User: The target is a DUF5024 domain-containing protein.

Target sequence: MKRTLCTLCLCLLAWLAASAQNQIDELVSHYSIIGNGSFTTVVKRNPKTRAVQMVVKTLTLSGQHTRSMLRAFTQEKNSGTWMERKEGDTTILTLVTHQPGKERIYTLRYSADNAYTGSKTTIIITMK

Starting binder: GNELEAEVDNRMLTMIDTIVFAKGKDAPELRKKLEKILKKLKGASLKDILVALAKFVMKYLSDDDDDDDYEYEATFREDDDDDQ

Backbone model:
Amino acid sequence: MKRTLCTLCLCLLAWLAASAQNQIDELVSHYSIIGNGSFTTVVKRNPKTRAVQMVVKTLTLSGQHTRSMLRAFTQEKNSGTWMERKEGDTTILTLVTHQPGKERIYTLRYSADNAYTGSKTTIIITMK
Amino acid sequence: GNELEAEVDNRMLTMIDTIVFAKGKDAPELRKKLEKILKKLKGASLKDILVALAKFVMKYLSDDDDDDDYEYEATFREDDDDDQ
Repeated sequence: MKRTLCTLCLCLLAWLAASAQNQIDELVSHYSIIGNGSFTTVVKRNPKTRAVQMVVKTLTLSGQHTRSMLRAFTQEKNSGTWMERKEGDTTILTLVTHQPGKERIYTLRYSADNAYTGSKTTIIITMK
Repeated sequence: GNELEAEVDNRMLTMIDTIVFAKGKDAPELRKKLEKILKKLKGASLKDILVALAKFVMKYLSDDDDDDDYEYEATFREDDDDDQ
């Protein structure tokens, strides 16, 4: 119950911040705030200038969120270079986007054939 | 193994896929290097393991292997951020 109220507030904030961002970034921000899985962010920073050199975000989601993330990847497919590869029952999607001053690499790895419903989804976002 | 080991393995494979796509590296070689890192981290926390994996990706994507002056900040969140 309090979780629903907090989710609504955080979604509104994420929506405002993502007005110029793609759909994958919006969902990653959403899930990183809600805490529905493990989330790791590592920032590489130049200590002299304090400039961010690279960010790697990784997110593991429950399988029920895989469909939403797959939809977000599919919606952004034409915004960059798309690669789809299958490894047995595992699907790997990679999208590289080039925005002014930024390069982002998104990777989605998921499997529908695990013994557990809703294969865990791992997303890596790298930003330069 | 357990769920922790499966999550680490899944993240490792995803990172290999990312590096192979971005830099054309050899996946078996990357796996061997990552497995050595994970062996050194046997018994470490999930946070420490996942941070190490992320640093590995950064090393291959940045091409700045010799710059040991970079500062790293890491954030790790567990399910539901316990006791929020």

All structures and effects on binding here are computed predictions, not measurements.

Does the L13->F, T75->R mutant bind the target better?

Model: No, predicted binding is unaltered, so the start remains the working design. Binder L13, in the first helix, rests against target R109, which F13 only grazes. Strand position 75 pairs with target T41 through backbone atoms, and arginine keeps that hydrogen bond.

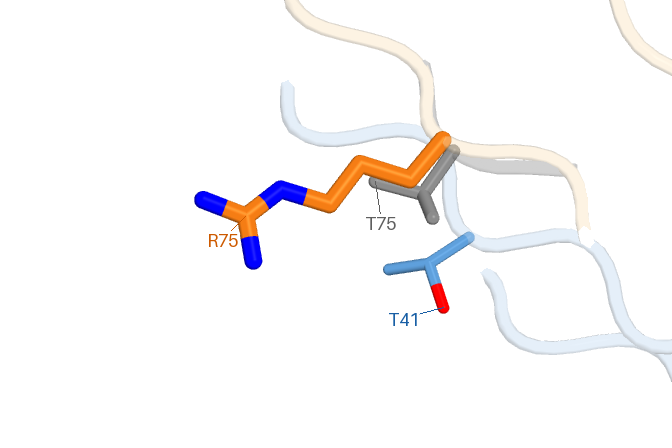
T75->R beside target T41, with the old side chain gray, the new one orange and the target blue. The close-ups each come from a single predicted structure, whose polar contacts are dashed; the text counts only contacts that most of the models share.

User: What happens to affinity with L13->N and E73->M?

Model: Predicted affinity holds steady, and neither change is kept. Binder N13 still lies against target R109. On the binder's strand, M73 gives up a salt bridge to target R45 but retains backbone pairing with V43, suggesting the bridge is dispensable.

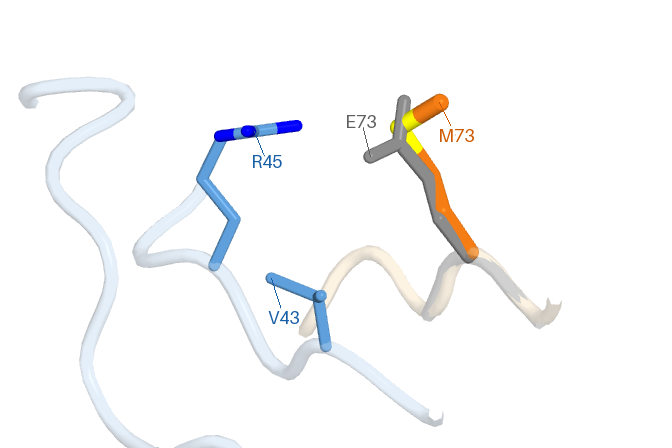
E73->M beside target V43 and R45.

User: By your best estimate, does L61->V strengthen, weaken or preserve binding?

Model: It preserves binding, by this prediction, and L61 stays. In the binder's third helix, valine keeps leucine's contacts with target M54 and I105 and the backbone hydrogen bond to K128, while leaning on K128 instead of T126. A smaller hydrophobic residue seems sufficient.

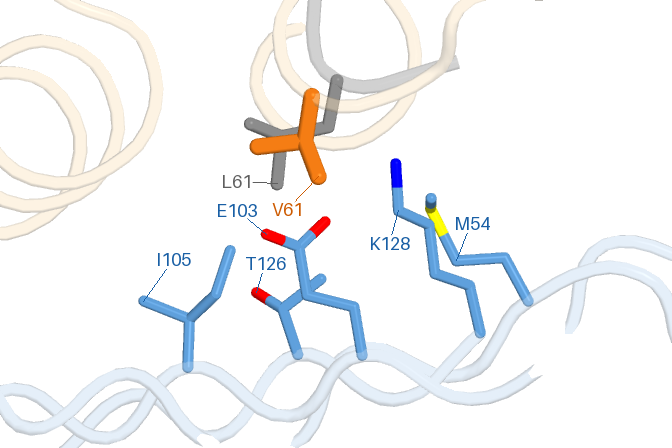
L61->V among target M54, E103, I105, T126 and K128.

User: Does V51->L with M58->R enhance binding?

Model: No, it greatly reduces predicted binding, and both are dropped. In the third helix, V51 touches target V42, while M58 lies across target V42 to K44 and M54 to V56. The mutant cannot be placed reliably, so its contacts are unknown. A positive charge on that largely hydrophobic patch, beside K44, is a plausible cause, but neither change is tested alone.

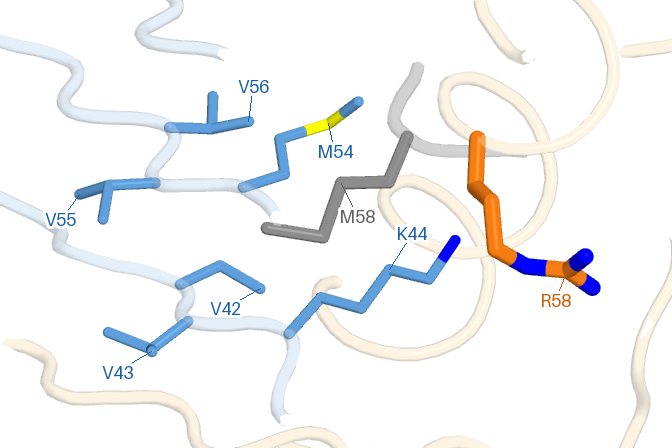
M58->R with target V42, V43, K44, M54, V55 and V56.

User: How does affinity respond to E7->Q and T75->S?

Model: It is predicted to hold steady, leaving the working design unchanged. In the first helix, E7 hydrogen-bonds to target S38 and T60, which Q7 merely brushes, so those bonds appear optional. Binder S75 maintains the backbone pairing with target T41.

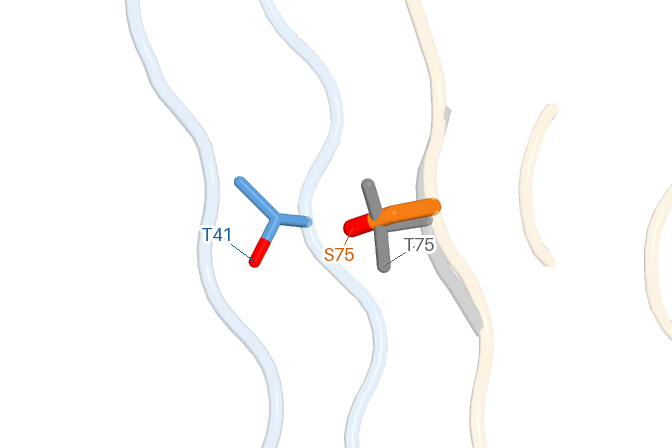
T75->S beside target T41.

User: Would you expect E3->K to strengthen, weaken or preserve binding?

Model: Binding is expected to be preserved, and E3 stays. Neither residue, near the beginning of the first helix, makes a lasting target contact, which probably explains why reversing the charge matters little.

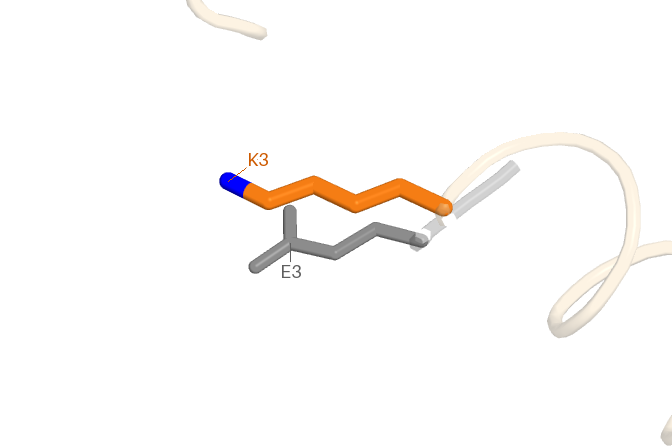
E3->K, with no target residue close enough to be drawn.

User: Does the T14->Y, L61->W mutant improve binding?

Model: No, modelled binding is reduced, and neither is adopted. Binder T14, in the first helix, nestles among target T107, R109, T122 and I124, whereas Y14 meets I92 and R109. Binder W61 trades target T126 and K128 for a hydrogen bond to E103. Binder E7 and R11 also lose hydrogen bonds. The added bulk may displace the first helix, though either change could be responsible.

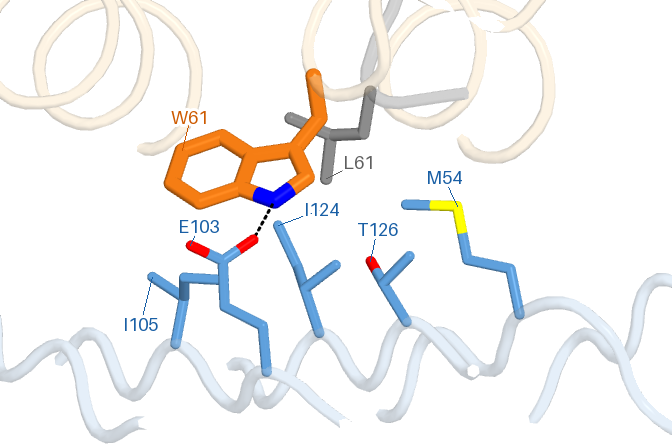
L61->W among target M54, E103, I105, I124 and T126.

User: What happens to affinity when A22->R and A54->T are introduced?

Model: Predicted affinity rises, and this mutant becomes the working design. In the first helix, A22 hardly reaches target I105, while R22 lies along it and forms a salt bridge with target E103. In the third helix, T54 touches target V42 and V56, as alanine does. The new charge pair is a likely contributor, but the changes are not separated.

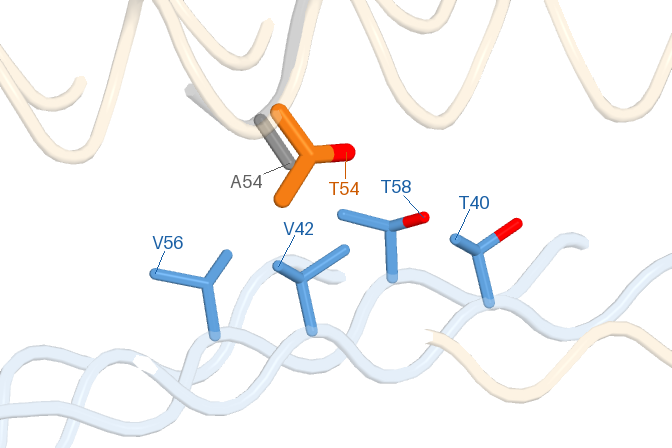
A54->T among target T40, V42, V56 and T58.

User: What is your estimate for A74->I: stronger, weaker or preserved binding?

Model: Preserved, by this prediction, so A74 stays. On the strand, alanine skims target T41 and V42, and isoleucine settles against V42. Binder F76 loses contact with target S38, however, and binder R77 switches hydrogen-bond partners, perhaps offsetting the added hydrophobic contact.

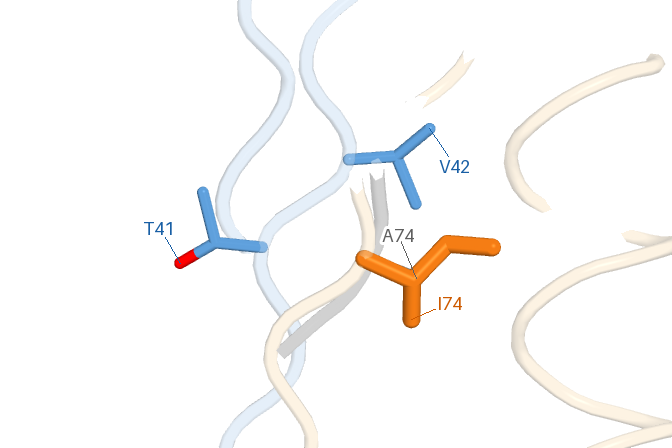
A74->I beside target T41 and V42.

User: Do L46->S and V51->I enhance binding?

Model: No, they reduce predicted binding and are discarded. Both sit in the third helix. S46 loses leucine's faint contact with target S38, and I51 grazes only target V42, where valine also brushes T40. Binder F76 leaves target S38 too. These small differences do not clearly explain the decline.

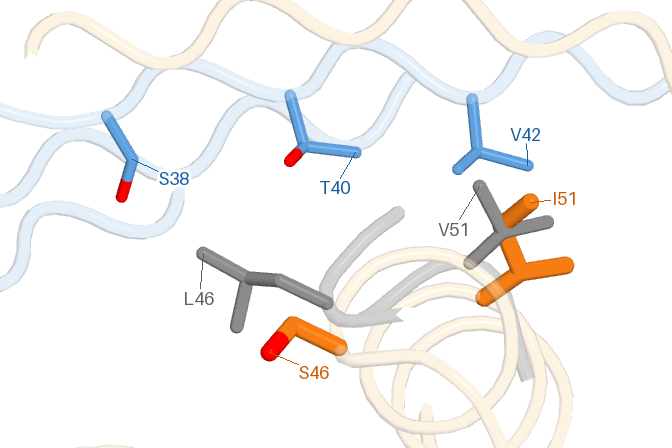
V51->I and L46->S near target S38, T40 and V42.

User: What do R22->S and A74->D do to affinity?

Model: Computed affinity falls, so R22 and A74 remain. Serine loses the salt bridge to target E103 and most contact with I105. Binder D74, like alanine, only skims target T41 and V42. This fits a useful role for R22, although placing a charge near V42 may also cost something.

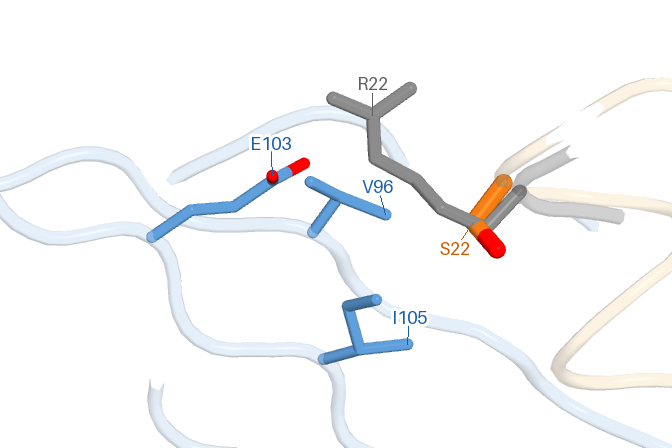
R22->S near target V96, E103 and I105.

User: Would you estimate that M58->A strengthens, weakens or preserves binding?

Model: It preserves predicted binding, and M58 stays. Alanine scarcely reaches the target patch that methionine covers, but binder T54, K55 and V57 gain contacts with target T40, V42 and V56, respectively. These neighbors may compensate for the missing side chain.

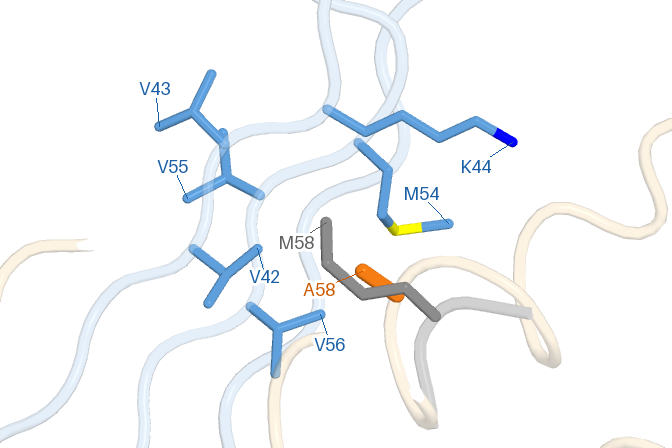
M58->A with target V42, V43, K44, M54, V55 and V56.

User: Does the N10->L mutant bind more tightly?

Model: No, modelled binding is unaltered, and N10 is retained. In the first helix, asparagine lightly touches target R109, T121 and T122, while leucine rests against target K120, with no evident benefit.

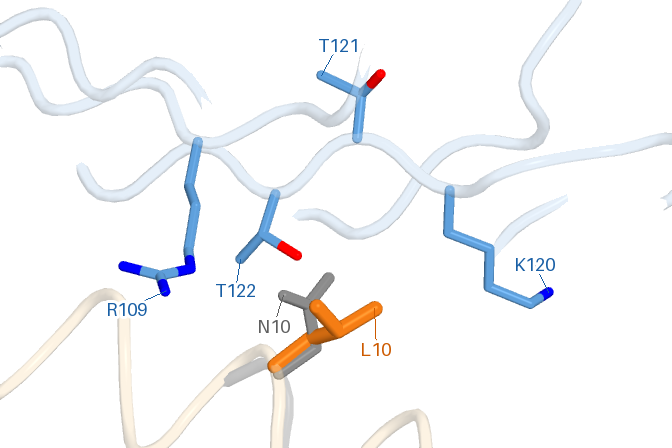
N10->L near target R109, K120, T121 and T122.

User: What happens to affinity with L50->T?

Model: Predicted affinity rises, and T50 joins the working design. In the third helix, leucine now only brushes target S38 and T40, whereas threonine sits against T40. Binder F76 also gains contact with target T40, and binder M58 and E71 with target V55 and P47, although binder E7 and R11 lose hydrogen bonds. A smaller, partly polar residue may fit better against this hydroxyl-bearing surface.

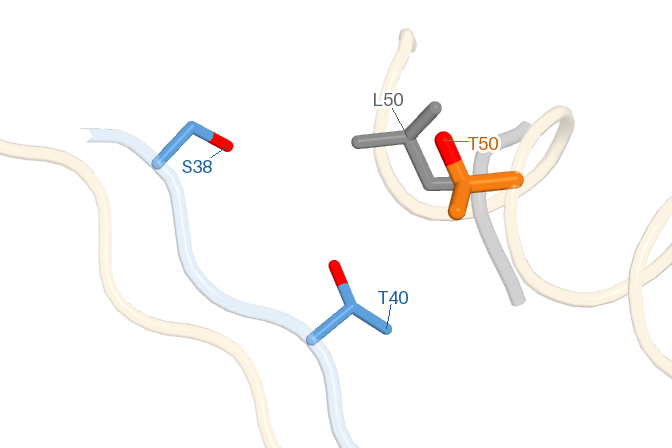
L50->T beside target S38 and T40.

User: What is your best estimate of how T14->H affects binding?

Model: It weakens binding sharply, by this prediction, so T14 stays. Histidine hydrogen-bonds to target T122 and the backbone of T107, but loses threonine's contact with I124. Binder M15 also leaves target I124, and binder R11 no longer rests on target T58. As with tyrosine, a ring may be too large for the helix to sit properly.

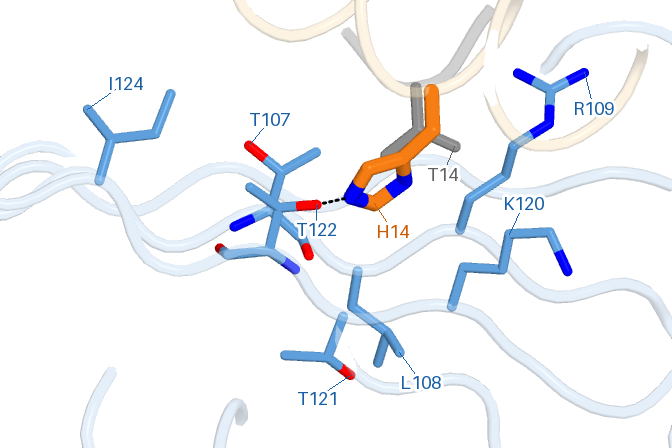
T14->H among target T107, L108, R109, T122 and I124.

User: Does M58->A together with E78->N enhance binding?

Model: No, it reduces predicted binding, and neither is kept. A58 again largely vacates methionine's patch, and strand residue N78 loses glutamate's slight contact with target S38. Binder K55 and V57 gain contacts as before, but binder L61 loses its hydrogen bond to target K128, and binder F76 leaves target T40. Since M58->A alone is neutral before T50 arrives, the cause could be E78->N, the new background or their combination.

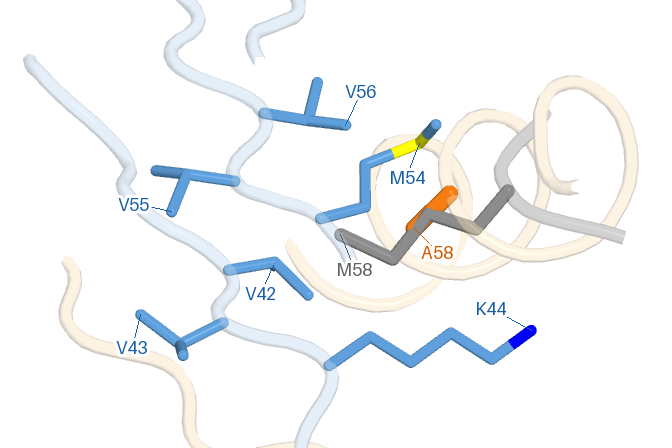
M58->A beside target V42, V43, K44, M54, V55 and V56.

User: Which design comes out best overall?

Model: The predictions favor the one carrying A22->R, L50->T and A54->T, whose interface is modelled with confidence.

Final sequence: GNELEAEVDNRMLTMIDTIVFRKGKDAPELRKKLEKILKKLKGASLKDITVALTKFVMKYLSDDDDDDDYEYEATFREDDDDDQ

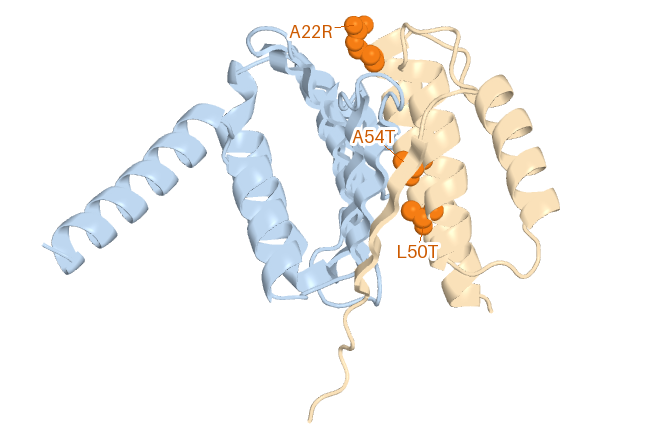
The final complex, with the target pale blue, the binder pale orange and the side chains from A22->R, L50->T and A54->T as orange spheres.

User: What does this target want from a binder?

Model: The predictions favor two helices lying across the target's sheet and a strand pairing with its edge. Binder positions 71, 73, 75 and 77 bond through the backbone to target R45, V43, T41 and F39, and the side chains tried at 73 and 75 are tolerated.

In the first helix, they favor a compact threonine at 14 and a long, positive arginine at 22, within reach of target E103. Binder D17 pairs with target R85, and binder F21 covers target M83, T94 and V96, though neither is varied. In the third helix, they favor threonine at 50 against target T40, with moderately sized hydrophobic residues at 58 and 61. Threonine at 54 fits, but its own contribution is unresolved.

They argue most clearly against a bulky ring at 14, even one that adds hydrogen bonds. Arginine at 58, tryptophan at 61, serine at 22 or 46 and aspartate at 74 also warrant caution, though each appears only alongside another change.